Side-chain replacements in a nanobody designed against a Clostridioides difficile RsmD-family RNA methyltransferase

The starting design is a nanobody (VHH) modelled against the strands and neighbouring loops of an RsmD-family RNA methyltransferase from Clostridioides difficile, possibly a single domain of that protein.

Target sequence: MKVLFLNLDFKTAIDKLKLQNSKFDIIFMDPPYYKNMFIEAIEKIDNSNLLNEDGIIVVEHDTNDLFPDKICKLEKTRDKKYGNTTLTFYKMEA

Starting nanobody: EVQLVESGGGVVQPGGSLRLSCVASRIFFIISIIAWYRQTPGNQRDWLATILRTGSTEYADSVKGRFTVSRDNAKNTVYLQMNSLRPEDTALYYCRDEILDYWGQGTLVTVSS

Backbone model:
Amino acid sequence: MKVLFLNLDFKTAIDKLKLQNSKFDIIFMDPPYYKNMFIEAIEKIDNSNLLNEDGIIVVEHDTNDLFPDKICKLEKTRDKKYGNTTLTFYKMEA
Amino acid sequence: EVQLVESGGGVVQPGGSLRLSCVASRIFFIISIIAWYRQTPGNQRDWLATILRTGSTEYADSVKGRFTVSRDNAKNTVYLQMNSLRPEDTALYYCRDEILDYWGQGTLVTVSS
């Protein structure tokens, strides 16, 4: 199992990982991202082929930020609200 | 293989305390988000508490102030400290890995005089 934790400088990190042909089973994205930065990061992850076919992207975000059901080839599989924090999950469409 | 094992359930009088343990068996613990749930017969599992990757905790209103979730990364263990127990807290208690969607087998808590 390969796990990636993304932070604010995700563009440089993703570009480097793409050149290495890296693939991950779980990619975490935690605060302090803004909603638009999360969406951009998810788009870049998909376009860079960083996610294994059965892999997941997990976004820990403010409950008030609403995320699309689909971003590129990735589909929201669930979200789980815990007070002011929500976990949203994306997976490659079947 | 990932497994979650709950323990610490038992019979306790109203007003008493119990500490439940959820032990993960592998390195998956370092990436896990563990939540506690409980279930009474004929009902769905109710969420109680979650410890997030950041170390932050969230609680259902029904247990806030009485239950405390914590984790010990050295032991791959998440705890649920339950204080001021009431008969309505009688249930089968489960831990769940919210990332990998695994459930433990459950541990029974009975609160009765």

Numbering runs sequentially along each chain, not by an antibody scheme. CDR1 and CDR3 cover a hydrophobic patch that includes target Phe5, Phe28, Val58, Leu87 and Phe89, while CDR2, CDR3 and the framework surround target Tyr82. All structures and effects on binding here are estimates from computer modelling, and none is measured. Each variant is built on and compared with the reference, meaning the best design so far.

The first variant combines binder Phe28 to Leu in CDR1, Arg53 to Trp in CDR2 and Leu100 to Phe in CDR3, and it is a poorer predicted binder. In the reference, binder Phe28 rests on target Met1, Leu100 grazes target Met1 and Ile26, and Arg53 lies against target Phe5 and Phe28 while forming a salt bridge with target Asp30. The variant has no reliable placement on the target, and no single replacement can be blamed.

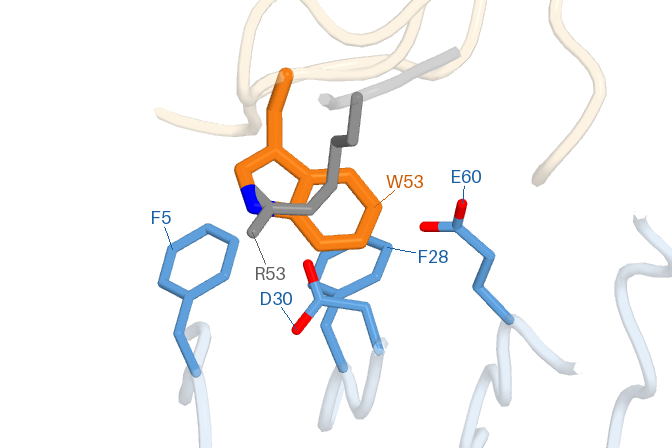
Binder Arg53 to Trp near target Phe5, Phe28, Asp30 and Glu60, with the old side chain gray, the new one orange and target residues blue. Throughout, dashed lines are the polar contacts of just the one model drawn; a bond that most other predictions lack is treated as absent in the text.

With binder Phe28 to Ile alone, computed binding is essentially unchanged. Isoleucine gives up the contact with target Met1 and finds no lasting substitute, which suggests that this contact contributes little. The starting design remains the reference.

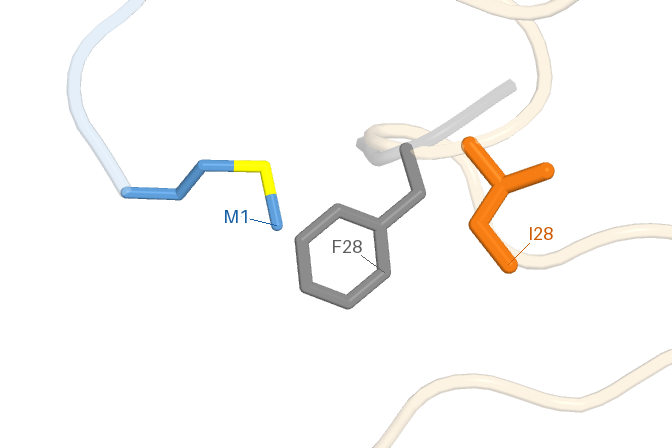
Binder Phe28 to Ile beside target Met1.

Binder Arg53 to Thr comes out about level by the score. The salt bridge to target Asp30 and the contact with target Phe5 disappear, but threonine still touches target Phe28 and hydrogen bonds to target Glu60. The new bond may offset the losses. Arginine stays.

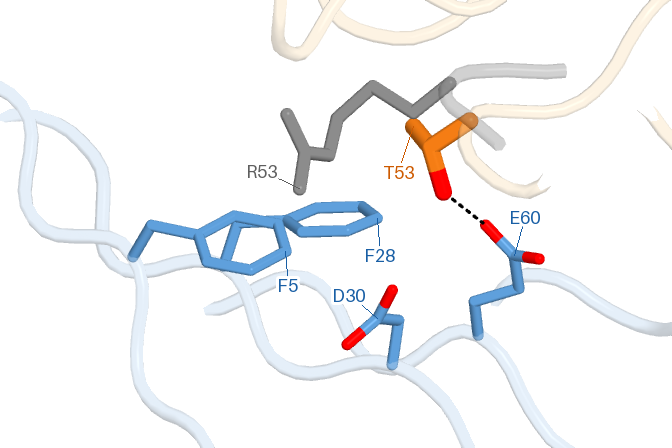
Binder Arg53 to Thr near target Phe5, Phe28, Asp30 and Glu60.

Binder Arg53 to Leu is predicted to leave binding much as it is. Leucine keeps only the contact with target Phe28, and neighbouring binder Thr54 picks up a hydrogen bond to target Glu60. Arginine is retained, although its charge appears dispensable here.

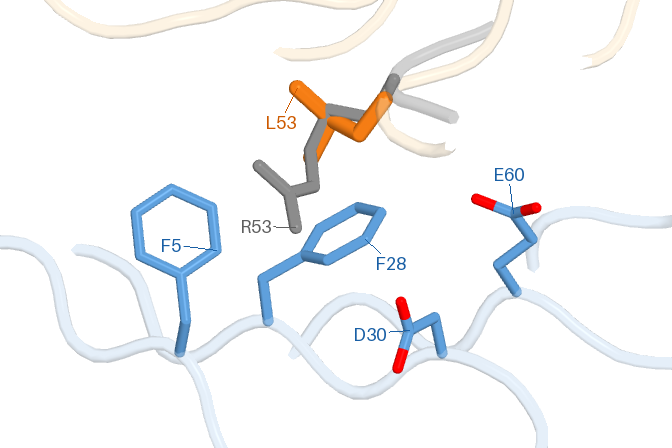
Binder Arg53 to Leu near target Phe5, Phe28, Asp30 and Glu60.

The next variant joins binder Phe28 to Tyr and Ile30 to Arg in CDR1 with Glu98 to Asp in CDR3. Computed binding goes up, and it becomes the reference. Tyr28 reaches target Ile26 as well as Met1, and Arg30 lies on target Phe5, where isoleucine had no stable contact. Arginine can suit an aromatic ring through its long chain or its positive end. The shorter Asp98 keeps the packing and hydrogen bond with target Tyr82, though not the backbone bond to target Arg78.

Elsewhere, binder Val2, Ile31 and Ile33 gain contacts with target Met1, Ile26 and Tyr82, respectively, while framework Tyr37 and Trp47 let go of target Lys80 and Tyr82. The nanobody seems to settle a little differently, and the credit belongs to the three replacements jointly.

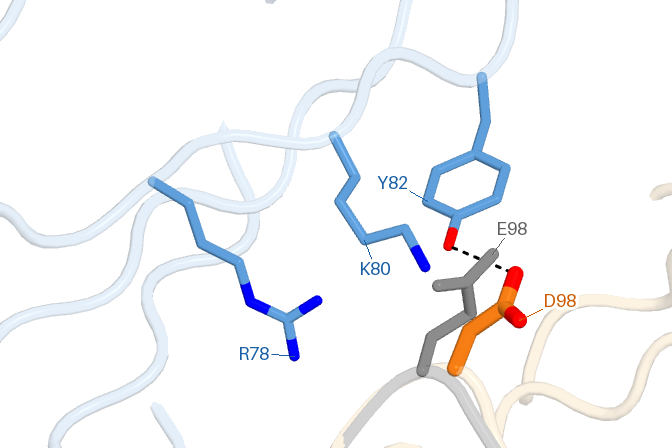
Binder Glu98 to Asp near target Arg78, Lys80 and Tyr82.

Binder Ile33 to Pro, in CDR1, is predicted to boost binding greatly and is carried forward. Both side chains touch target Tyr82 and Leu87, and binder Ile31 actually loses its contact with target Ile26, so the contacts do not explain the gain. Proline's compact ring may fit the space more closely, or its restricted backbone may hold the loop in a useful shape.

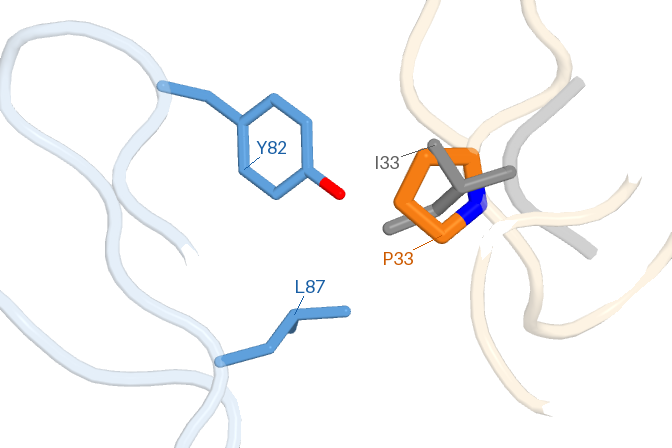
Binder Ile33 to Pro beside target Tyr82 and Leu87.

Changing binder Asp101 to Glu in CDR3 makes no real difference to computed binding. Aspartate forms salt bridges with target Arg78 and Lys80, whereas the longer glutamate merely leans on Arg78. The backbone bond from binder Asp98 also moves from target Lys80 to Arg78. This charged edge seems to accept more than one arrangement, and the reference keeps Asp101.

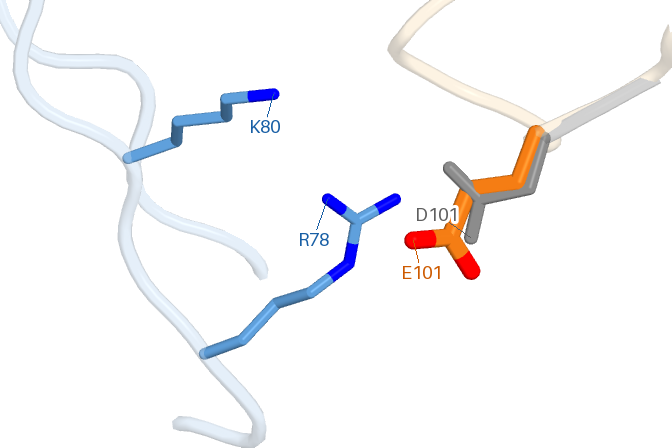
Binder Asp101 to Glu near target Arg78 and Lys80.

Binder Ile99 to Val, also in CDR3, is inferior by the score and is dropped. Isoleucine touches target Val58 and Phe89. Valine, one carbon smaller, keeps Phe89 and the backbone hydrogen bond to target Arg78 but no longer reaches Val58. Binder Arg53 also loses target Phe28, Asp101 loses its salt bridge to target Lys80, and the Asp98 backbone bond again shifts to Arg78. Underfilling this hydrophobic site plausibly loosens the surrounding interface.

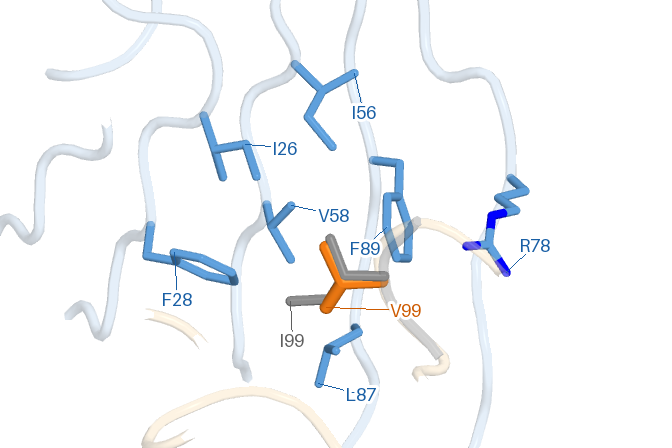
Binder Ile99 to Val among target residues including Val58, Arg78 and Phe89.

When binder Arg30 to Ala, Arg53 to Tyr and Leu100 to Trp are made together, computed binding goes down sharply. In the reference, Arg30 covers target Phe5, Arg53 touches target Phe28 and pairs with target Asp30 and Glu60, and Leu100 sits on target Met1 and Ile26. No dependable bound arrangement emerges for the variant. Like the first variant, it has aromatics at both 53 and 100, so crowding is possible, but neither position is isolated and the loss of Arg30 could matter too.

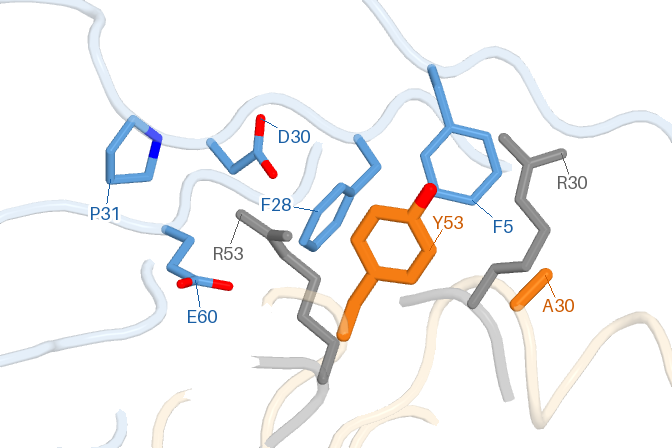
Binder Arg53 to Tyr and Arg30 to Ala near target Phe5, Phe28, Asp30, Pro31 and Glu60.

Binder Tyr28 to Ile gives a better predicted binder, which takes over as the reference. Tyrosine touches target Met1, isoleucine has no consistent partner, and binder Ile99 gains a contact with target Leu87. Any benefit is probably indirect. Isoleucine here was neutral against phenylalanine in the starting design, so its value may depend on the surrounding sequence or on which residue it displaces.

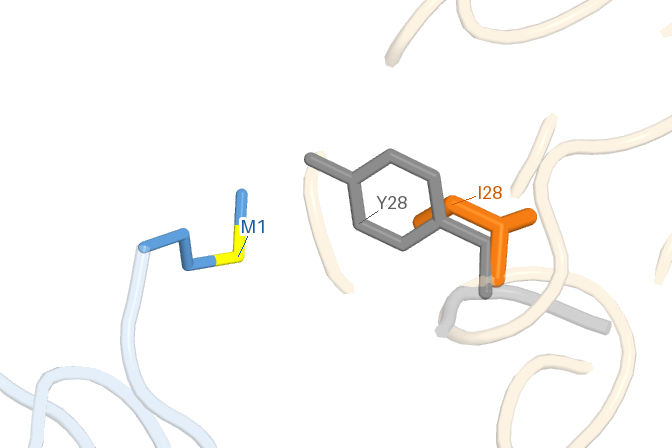
Binder Tyr28 to Ile beside target Met1.

Binder Pro33 to Met is far inferior by the score, so proline stays. The reference holds proline against target Tyr82 and Leu87, while the methionine variant cannot be placed with confidence. Along with the earlier isoleucine comparison, this suggests that hydrophobicity is not enough here and that compactness or backbone restraint matters.

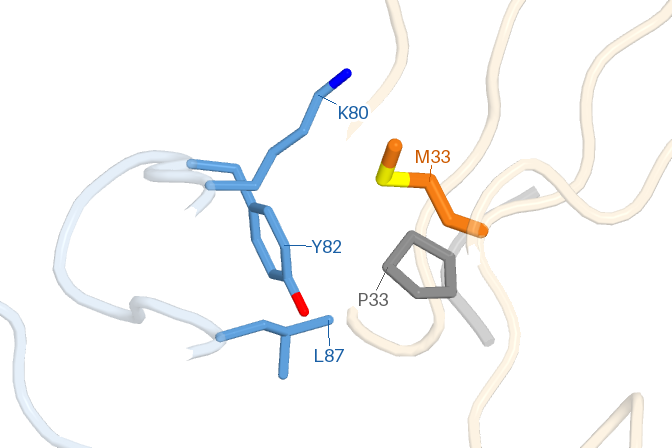
Binder Pro33 to Met near target Lys80, Tyr82 and Leu87.

Binder Ile99 to Tyr is predicted to diminish binding severely and is set aside. Tyrosine keeps the contacts with target Val58, Leu87 and Phe89 and the backbone bond to target Arg78, and even adds target Phe28. The contacts alone therefore do not account for the drop. A bulky ring with a polar hydroxyl may fit badly among these nonpolar side chains. Given the valine result, the site appears selective about size in both directions.

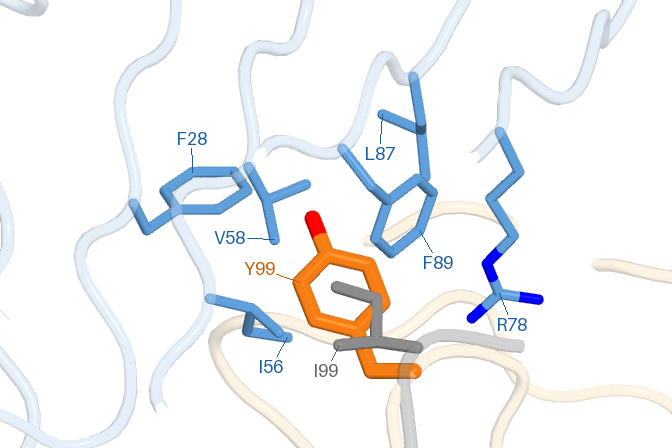
Binder Ile99 to Tyr among target Phe28, Ile56, Val58, Arg78, Leu87 and Phe89.

For binder Leu100 to Met, computed binding holds roughly steady. Methionine covers target Met1 and Ile26 just as leucine does, and binder Ile99 gains a contact with target Phe28. Either medium-sized hydrophobic side chain seems adequate, and leucine is kept.

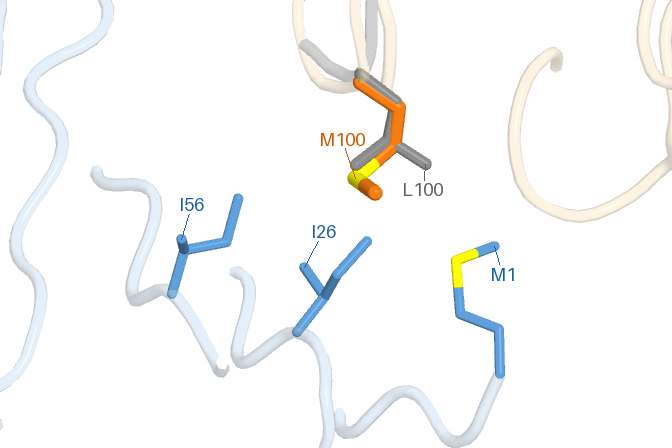
Binder Leu100 to Met near target Met1, Ile26 and Ile56.

A variant carrying binder Ile31 to Leu in CDR1, plus Ile99 to Ser and Asp101 to Ser in CDR3, is a much poorer predicted binder. In the reference, Ile31 rests on target Phe5 and Phe28, Ile99 fills its hydrophobic site, and Asp101 pairs with target Arg78. The variant yields no trustworthy complex. Small, polar serine at 99 is a reasonable suspect given the valine result, but the three effects cannot be separated.

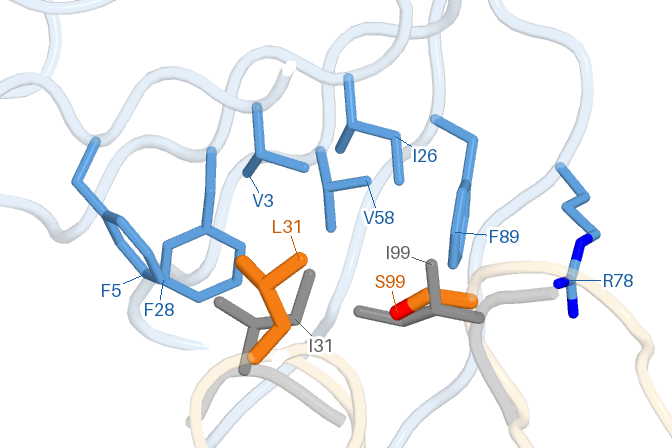
Binder Ile99 to Ser and Ile31 to Leu near target residues including Phe5, Phe28, Val58 and Phe89.

With binder Ile31 to Glu, computed binding goes down steeply, and isoleucine stays. Glutamate still touches target Phe5 and Phe28, but it brings a negative charge onto that greasy surface, close to target Asp30. Repulsion and the cost of shedding water are likely causes. Binder Ile27 and Arg30 also lose target Val3 and Phe5, respectively, although Ile99 gains target Phe28.

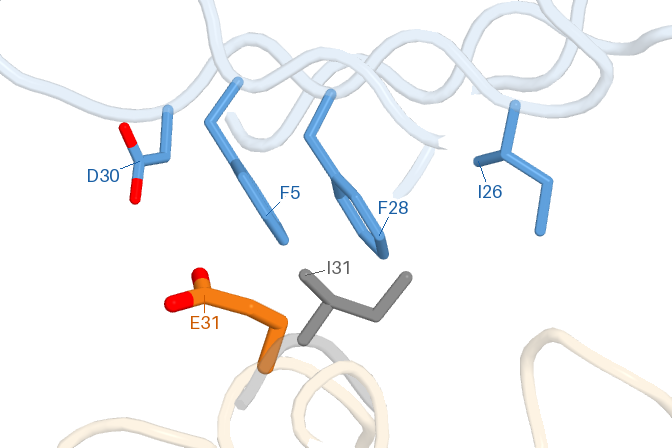
Binder Ile31 to Glu near target Phe5, Ile26, Phe28 and Asp30.

Binder Leu52 to Ile, in CDR2, is neither superior nor inferior by the score. Both isomers contact target Tyr82 and Thr85, so the position of the branch seems unimportant here. The reference keeps leucine.

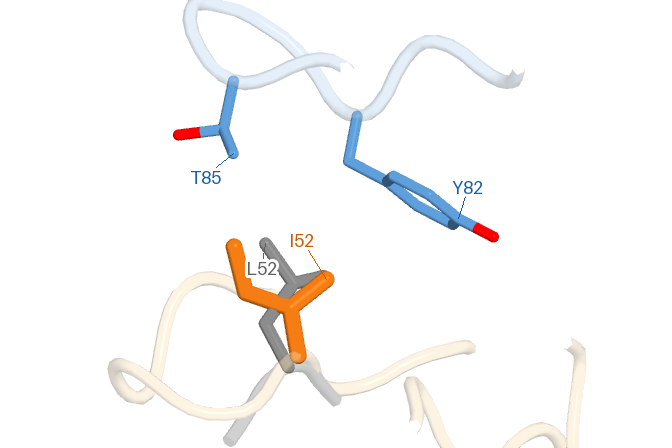
Binder Leu52 to Ile beside target Tyr82 and Thr85.

The best design overall differs from the start by binder Phe28 to Ile, Ile30 to Arg, Ile33 to Pro and Glu98 to Asp. It is a far better predicted binder than the start, with a confidently modelled interface.

Final sequence: EVQLVESGGGVVQPGGSLRLSCVASRIIFRISPIAWYRQTPGNQRDWLATILRTGSTEYADSVKGRFTVSRDNAKNTVYLQMNSLRPEDTALYYCRDDILDYWGQGTLVTVSS

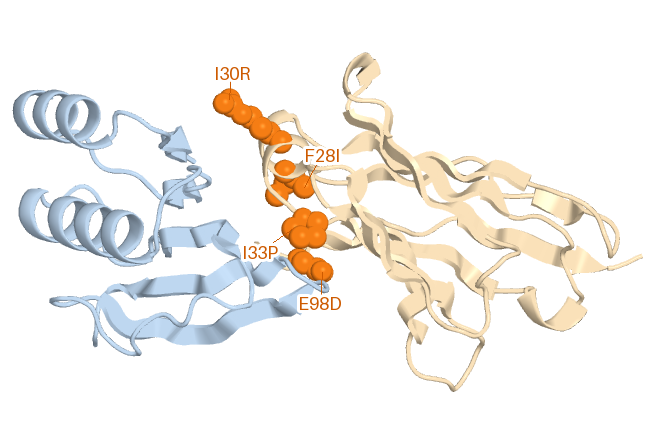
The whole final complex, with the target pale blue, the binder pale orange and side chains that differ from the start as orange spheres.

For this target, the predictions favor closely fitted nonpolar side chains on the strands: binder Ile99 against target Val58, Leu87 and Phe89, Ile31 against target Phe5 and Phe28, and Pro33 against target Tyr82 and Leu87. Binder Thr50, Leu52, Glu58 and Asp98 complete the surroundings of Tyr82. Arg30 on target Phe5 and Asp98 belong to the favored design, though neither was tested alone.

Other positions look more forgiving. Binder 53, near target Asp30 and Glu60, accepts Arg, Thr or Leu, and 101, beside target Arg78, accepts either acid. Position 52 takes Leu or Ile, 100 takes Leu or Met, and 28 needs no direct contact. The predictions argue against shrinking 99 or putting tyrosine there, an acid at 31, methionine in place of Pro33 and, less certainly, aromatics at 53 and 100 together.